The target was a type II toxin-antitoxin system RelE/ParE family toxin from Thiotrichales.

Target sequence: MKVYLLPDFAKWAKKEKVTYKDLSKTADEVVNGLHDGDLGAGCYKKRIAIKGKGKRSGARTIVSYKIDNFVIYIYAYAKNDKSNLTPSEQTALKMYSKEVLMKLTAKDIEKLLSNDELIEVVL

Starting nanobody, numbered sequentially along the chain: EVQLVESGGGVVQPGGSLRLSCAASGSISSYLVMAWYRQAPGKQRELVALIFRKGITNSADSVKGRFTISRVNAKDTVYLQMNSLRPEDTALYYCYMADTGPSSFLQYWGQGTLVTVSS

Co-folded model of the target and the binder:
Amino acid sequence: MKVYLLPDFAKWAKKEKVTYKDLSKTADEVVNGLHDGDLGAGCYKKRIAIKGKGKRSGARTIVSYKIDNFVIYIYAYAKNDKSNLTPSEQTALKMYSKEVLMKLTAKDIEKLLSNDELIEVVL
Amino acid sequence: EVQLVESGGGVVQPGGSLRLSCAASGSISSYLVMAWYRQAPGKQRELVALIFRKGITNSADSVKGRFTISRVNAKDTVYLQMNSLRPEDTALYYCYMADTGPSSFLQYWGQGTLVTVSS
């Protein structure tokens, strides 16, 4: 099972000093059914700790999980910036997961990685 | 809010060609993905082709080799070149774009442009 980041998420993670170890562990939790909300269409909400803060006061991440294939981190937001996703945002995230990410082939992923449009989490 | 307007649909004979255009009311250079979808009467919407921010493309197997997606950022426009059209390509074609905004995740859909392939 592979873990990937969208470029804008990777930029956020670097800024917030969220490590690949943190991201890999959080992805394993989602794979094992430990998450903070099933949005449908393979999308899950999952809290992640930020430097100097626990999971309760950290950030929310949105991931796309395809069984036996991947976890892709799509989007993150801090609790202070927004309390919850709007219905419109949930619909947009589910649409992107279902119609774009879930349909990626291995060849598509190779191309995206080679052009830095997708970033692999490697420990 | 970005608005997407499709054009270029019409009636064409089998084997013919059409070029669809999707004009955005704002800059498209930073979007995560831009795509064309289609929906035939009584069928579910399906992905036709997509293009990512840095130009990587993918297309559905049913149109591979016949349809090409492209973008011209200076015109804020995405195109779908459709060659060797078949009756089963008859559908309403929608432009789609997705992006991450400040504290949000955004998507935009056009109203669609009709393509009819018939003799």

All structures and binding changes here were computed from predicted interfaces, and none was measured.

## Mutant 1: Thr100Asn

Thr100, in the binder's CDR3, only grazed the target's Asp8 and Tyr75. Here is what Thr100Asn did: it raised the predicted affinity, making this the best design so far. Asn100 packed against Asp8 and hydrogen-bonded to the backbone of the target's Ile74. A compact amide probably suited this polar spot.

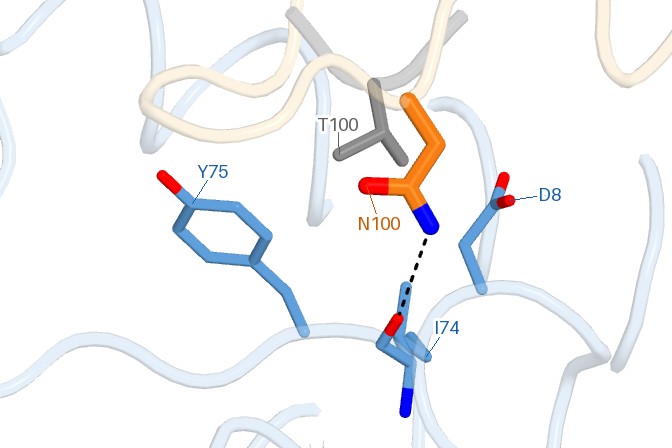
Thr100Asn near the target's Asp8, Ile74 and Tyr75, with the old side chain gray, the new one orange and target residues blue. In every panel, a dashed line is a polar contact in that particular model; some don't hold up in repeat predictions, and the text doesn't count them.

## Mutant 2: Leu32Trp

Leu32, in CDR1, rested on the target's Leu6 and Tyr96. The modelled interaction of the Leu32Trp mutant lost strength against the best design so far, and leucine stayed. Tryptophan kept both contacts, reached the target's Leu101 and Leu112, and hydrogen-bonded to its Glu117. However, the binder's Val33, Tyr37 and Leu50 each lost packing, which suggests that the bulky ring disturbed the surrounding fit.

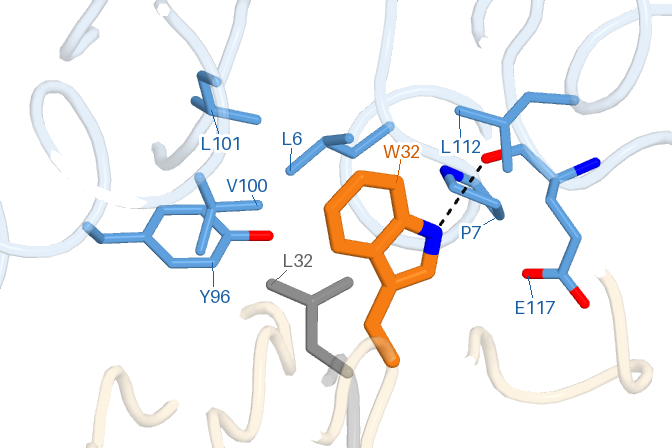
Leu32Trp among the target's Leu6, Tyr96, Leu101, Leu112 and Glu117.

## Mutant 3: Asn100Leu

The binder's Asn100 lay against the target's Asp8 and bonded to the Ile74 backbone. Predicted binding, given Asn100Leu, dropped sharply, so asparagine was retained. Leucine merely brushed the target's Leu6, Asp8 and Ile74, and packing on its Met95 and Val100 was lost elsewhere. Although similar in size to asparagine, leucine has no polar groups and was probably a poor neighbor for a carboxylate.

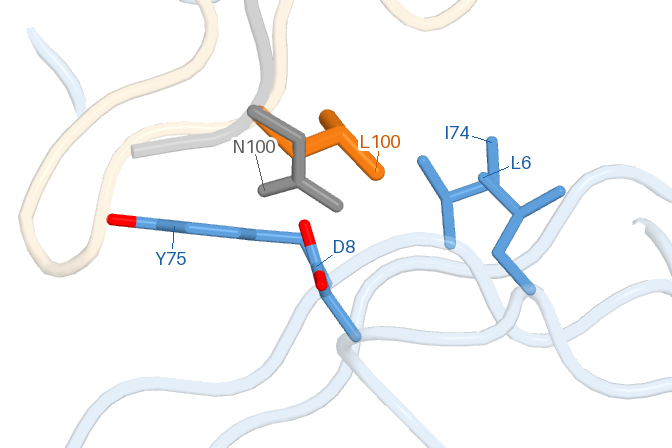
Asn100Leu beside the target's Leu6, Asp8, Ile74 and Tyr75.

## Mutant 4: Tyr31Met and Gln107Gly

Tyr31, in CDR1, had no steady target contact, while Gln107, in CDR3, packed on the target's helical residues Ala92 and Met95. With Tyr31Met and Gln107Gly present, the binder's predicted hold tightened, and both were carried forward.

Met31 also made no steady contact, and Gly107 only skimmed Ala92. In the binder's framework, Arg45 gained a salt bridge to the target's Glu99, and Tyr37 a hydrogen bond to that residue's backbone. Some packing on Met95 disappeared, as did Asn100's bond to Ile74. The binder may have settled differently, but neither mutation could be credited alone.

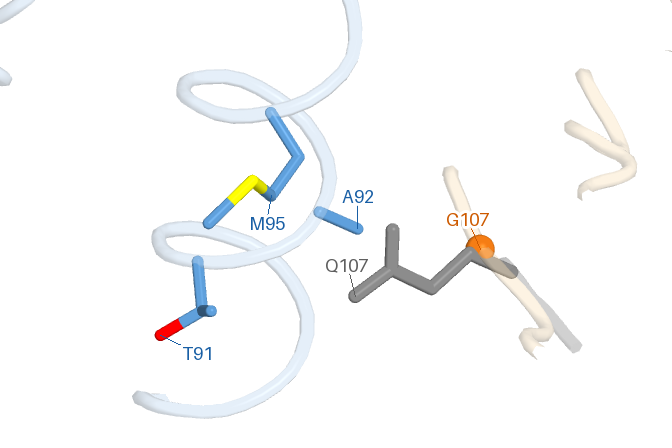
Gln107Gly near the target's Thr91, Ala92 and Met95.

## Mutant 5: Phe105Tyr

Phe105, in CDR3, nestled among the target's Ile74, Tyr75, Ala92, Leu93 and Tyr96. Phe105Tyr greatly worsened predicted binding and was discarded. The mutant could not be placed reliably on the target, so there were no new contacts to interpret. The added hydroxyl may have lacked room or a hydrogen-bond partner in this largely hydrophobic site.

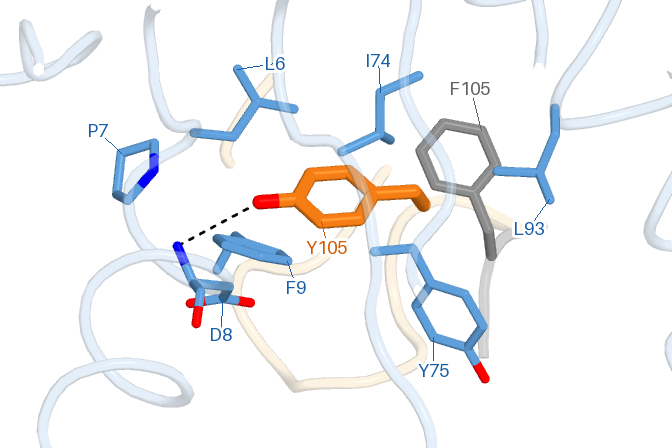
Phe105Tyr with nearby target residues, including Ile74, Tyr75 and Leu93.

## Mutant 6: Ile56Phe and Ser104Asp

Ile56, in CDR2, packed on the target's Lys111, Leu112 and Asn115. Ser104, in CDR3, lightly touched its Tyr75, Lys82 and Glu89. The short version for Ile56Phe with Ser104Asp: likely no change in predicted binding, so neither was adopted.

Phe56 traded Asn115 for the target's Asp108 and made a backbone hydrogen bond to its Glu117. Asp104 made a backbone bond to Tyr75 but brought a negative charge close to Glu89, and the binder's Arg45 lost its salt bridge. Gains and costs may have cancelled, or both mutations may have mattered little.

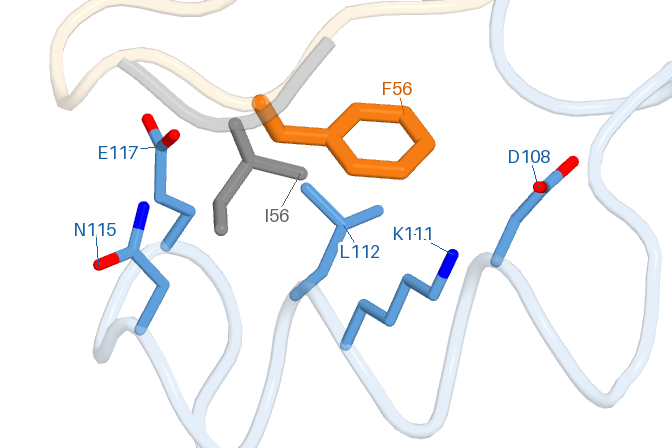
Ile56Phe beside the target's Asp108, Lys111, Leu112, Asn115 and Glu117.

## Mutant 7: Phe52Ile

Phe52, in CDR2, lay against the target's Val100, Leu112 and Glu117. Here is what Phe52Ile did: it lowered the predicted affinity substantially, and phenylalanine remained. Isoleucine still reached Leu112 and Glu117 but not Val100, and the binder's Arg53 and Lys54 both lost their backbone hydrogen bonds to Glu117. A flat aromatic ring probably supported this loop in a way that a smaller, branched side chain could not.

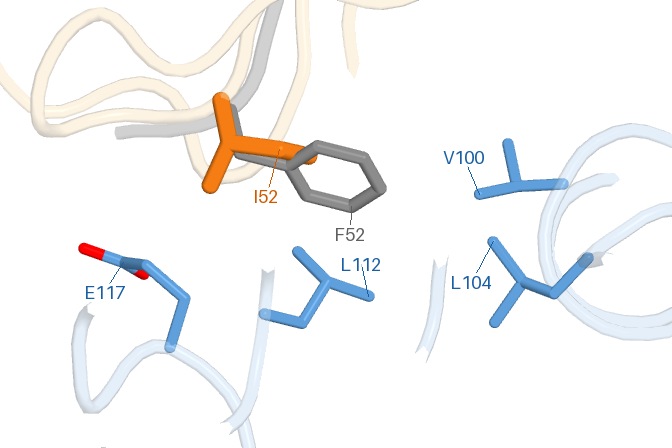
Phe52Ile among the target's Val100, Leu104, Leu112 and Glu117.

## Mutant 8: Asn58Lys

Asn58, in CDR2, hydrogen-bonded to the target's Asp108. The modelled interaction of the Asn58Lys mutant gained strength, and it became the best design so far. Lysine packed on Asp108, formed a salt bridge with it and hydrogen-bonded to the backbone of the target's Lys103. Its longer reach and positive charge likely let it satisfy both partners.

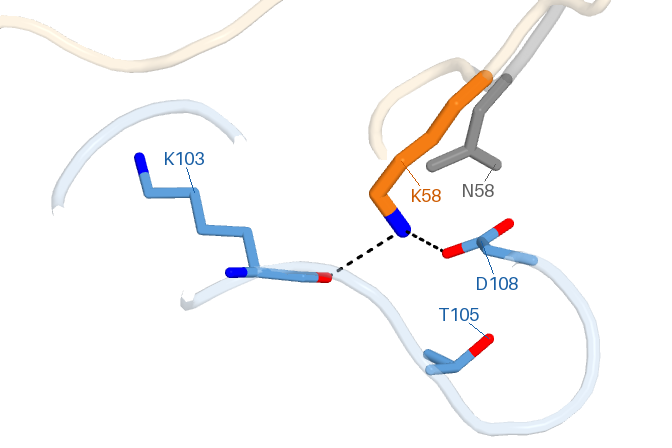
Asn58Lys near the target's Lys103, Thr105 and Asp108.

## Mutant 9: Lys58Asn and Leu106Phe

The binder's Lys58 engaged the target's Asp108 and Lys103, while Leu106, in CDR3, scarcely met its Ala92. Predicted binding, given Lys58Asn and Leu106Phe, dropped, and both were set aside. Asn58 kept only a hydrogen bond to Asp108, and Phe106 made no more contact than leucine had. Losing the salt bridge was a plausible cause, in line with mutant 8, though Leu106Phe may have contributed.

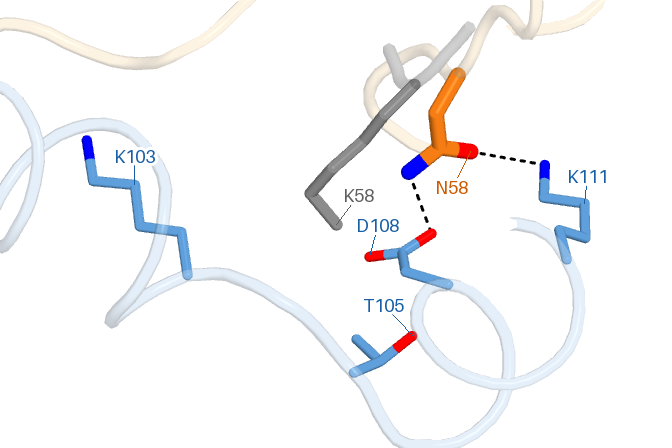
Lys58Asn beside the target's Lys103, Thr105, Asp108 and Lys111.

## Mutant 10: Phe52Tyr and Gly107Glu

The binder's Phe52 now packed on the target's Val100 and Leu112, and Gly107 lay just within reach of its Ala92. With Phe52Tyr and Gly107Glu present, the predicted hold tightened, giving a new best design so far.

Tyr52 packed on Leu112 and the target's Glu117, and Glu107 packed on Ala92. The binder's Tyr37 shifted from the target's Glu99 to Met95. Either mutation could have driven the gain. Tyrosine, like isoleucine, gave up Val100, which suggests that the ring mattered more at position 52 than that particular contact.

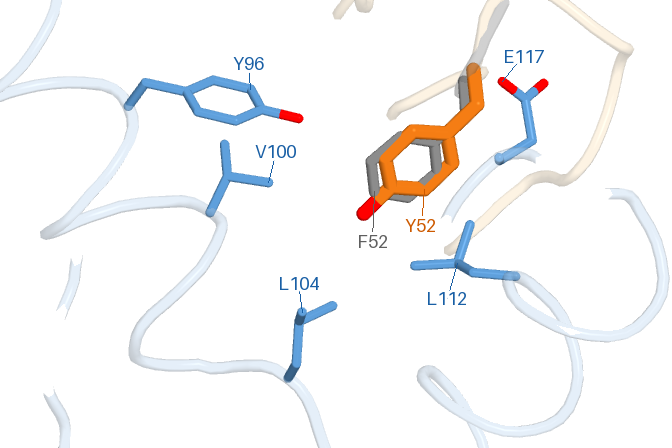
Phe52Tyr among the target's Tyr96, Val100, Leu104, Leu112 and Glu117.

## Mutant 11: Arg53Tyr

Arg53, in CDR2, formed a salt bridge with the target's Asp8 and a backbone hydrogen bond to its Glu117. Arg53Tyr severely worsened predicted binding, so arginine stayed. No dependable bound arrangement emerged for the mutant. Tyrosine cannot supply a positive charge, so the pairing with Asp8 was probably an important anchor.

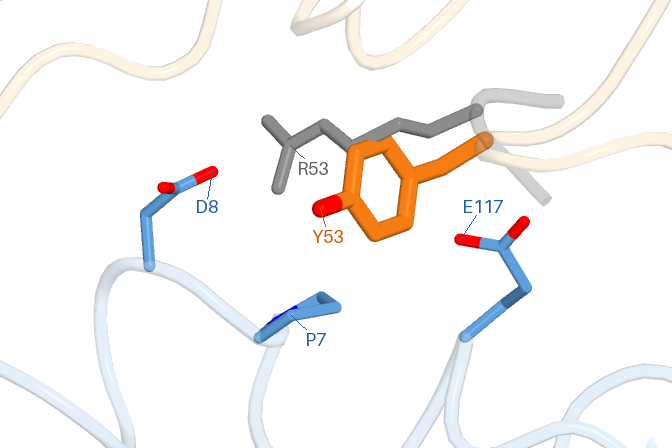
Arg53Tyr, overlaid on the earlier design's pose, near the target's Pro7, Asp8 and Glu117.

## Mutant 12: Lys58Asn and Asn100Thr

The binder's Lys58 still contacted the target's Asp108 and Lys103, and Asn100 rested on its Asp8. The short version for Lys58Asn with Asn100Thr: likely worse binding in the prediction, and neither was kept. Asn58 retained just a hydrogen bond to Asp108, Thr100 still packed on Asp8, and the binder's Ile56 slipped off the target's Leu112. Each mutation reversed an earlier gain, so both may have played a part.

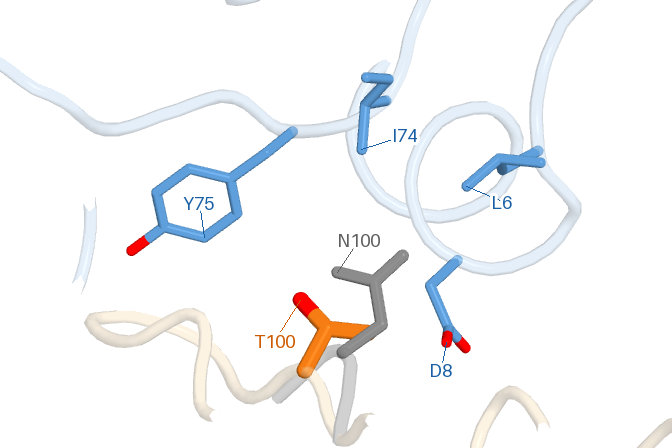
Asn100Thr near the target's Leu6, Asp8, Ile74 and Tyr75.

## Mutant 13: Ser104Lys and Glu107Leu

In CDR3, Ser104 made a backbone hydrogen bond to the target's Tyr75, and Glu107 packed on its Ala92. Here is what Ser104Lys and Glu107Leu did together: they lowered the predicted affinity, and the pair was dropped.

Lys104 preserved the backbone bond, and Leu107 added packing on the target's Met95. Elsewhere, the binder's Leu32 left the target's Leu6, and Phe105 lost a backbone bond to its Glu89. These losses may have outweighed the extra hydrophobic contact, but they could not be traced to either mutation.

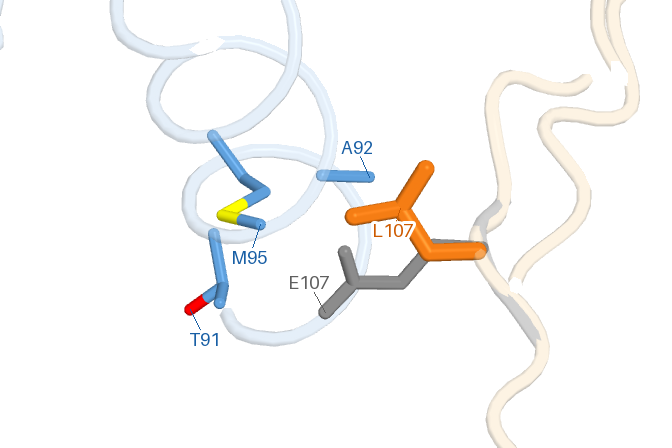
Glu107Leu beside the target's Thr91, Ala92 and Met95.

## Mutant 14: Asn100Gln and Gly101Thr

In CDR3, Asn100 packed on the target's Asp8, and Gly101 grazed its Tyr75. The modelled interaction of the mutant carrying Asn100Gln and Gly101Thr lost strength, leaving the best design so far unchanged.

Gln100 bonded to the target's Ile74 backbone and packed on Tyr75 but left Asp8, while Thr101 added little. The binder's Ala98 and Phe105 each lost a packing contact. A bond to Ile74 was evidently not enough. The longer amide may have fitted less well, or the loop may have needed glycine's flexibility.

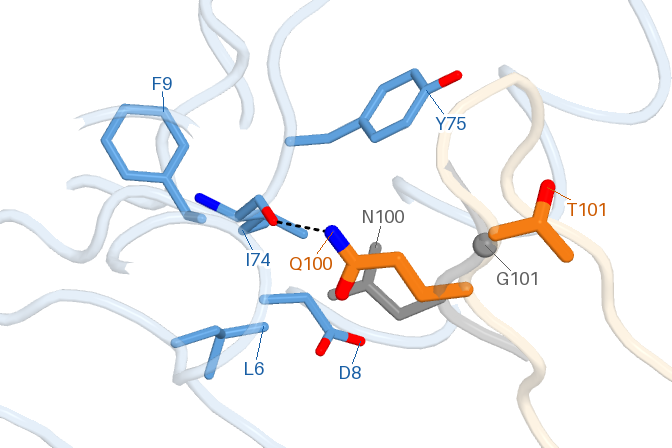
Asn100Gln and Gly101Thr near the target's Leu6, Asp8, Phe9, Ile74 and Tyr75.

## Mutant 15: Ala98Tyr and Gly101Val

Ala98, in CDR3, sat against the target's Tyr96, and Gly101 had only a passing contact with its Tyr75. Predicted binding, given Ala98Tyr and Gly101Val, dropped, and neither was carried forward.

Tyr98 covered the target's Met95 as well as Tyr96, but the binder's Tyr37 and its own Tyr96 both lost Met95. Val101 still hardly touched Tyr75. The new ring may have displaced its neighbors, or valine's branched side chain may have constrained the loop.

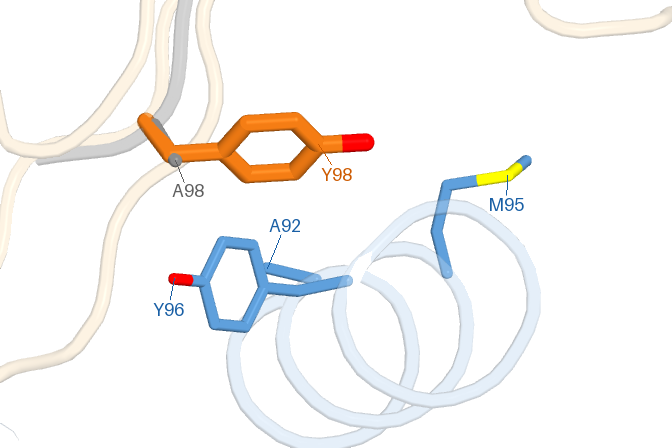
Ala98Tyr beside the target's Ala92, Met95 and Tyr96.

## Mutant 16: Lys54Arg and Phe105Ile

Lys54, in CDR2, packed on the target's Glu117 and made a backbone hydrogen bond to it. The binder's Phe105 contacted the target's Ile74, Tyr75, Ala92, Leu93 and Tyr96, with a backbone bond to Glu89. With Lys54Arg and Phe105Ile present, the predicted hold loosened, and both were rejected.

Arg54 extended its contacts to the target's Asn115 and Asp116, whereas Ile105 touched only Glu89 and Leu93. An underfilled hydrophobic site seemed the likelier cause, although the mutations were not tested separately.

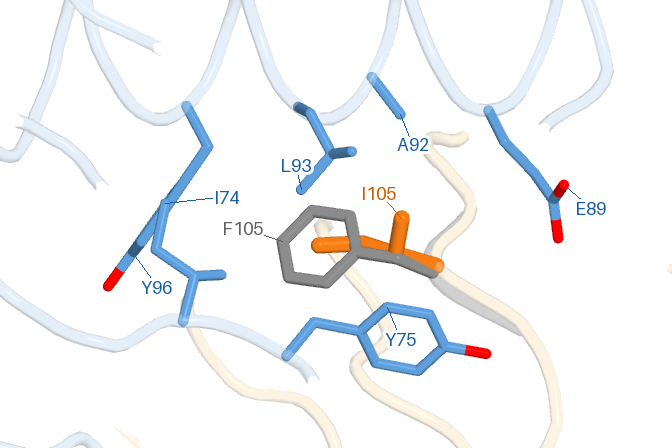
Phe105Ile among the target's Ile74, Tyr75, Glu89, Ala92, Leu93 and Tyr96.

## The final design

Mutant 10 was the best overall, with a confidently modelled interface and far better predicted binding than the starting nanobody. Its net mutations were Tyr31Met, Phe52Tyr, Asn58Lys, Thr100Asn and Gln107Glu.

Final sequence: EVQLVESGGGVVQPGGSLRLSCAASGSISSMLVMAWYRQAPGKQRELVALIYRKGITKSADSVKGRFTISRVNAKDTVYLQMNSLRPEDTALYYCYMADNGPSSFLEYWGQGTLVTVSS

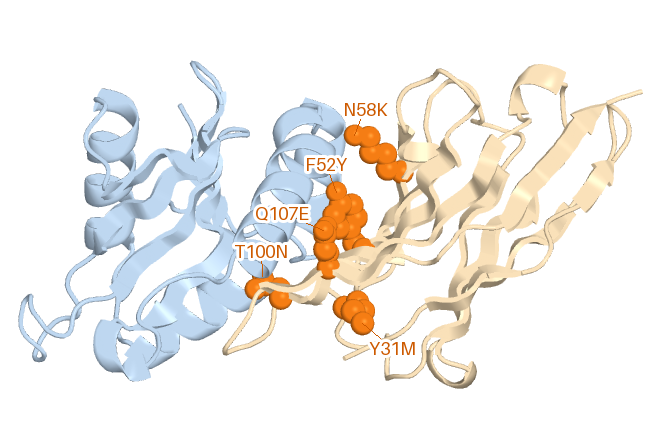
The final complex, with the target pale blue, the binder pale orange and side chains that differ from the start as orange spheres.

## What the target wants

The predictions favored phenylalanine at binder position 105, filling the hydrophobic site formed by the target's Ile74, Tyr75, Ala92, Leu93 and Tyr96. They also favored an aromatic ring at binder position 52 against the target's Leu112 and Glu117, with the backbone of positions 53 and 54 bonded to Glu117.

Two acidic target residues were best served by positive partners, Asp8 by the binder's Arg53 and Asp108 by its Lys58. Beside Asp8, the compact, polar Asn100 fared best. The binder's Leu32 and Val33 covered the target's Tyr96, while Tyr37, Tyr96 and Trp109 on the binder covered Met95. Met31 and Glu107 arrived in paired mutations, so their individual value remained uncertain.

The predictions most strongly disfavored tyrosine at binder position 105 or 53, isoleucine at 52 and leucine at 100. Tryptophan at 32 also did worse, as did pairs that enlarged Ala98 or replaced Gly101. Extra contacts from a larger side chain were often accompanied by losses elsewhere, so the predictions favored residues that fitted without unsettling their neighbors.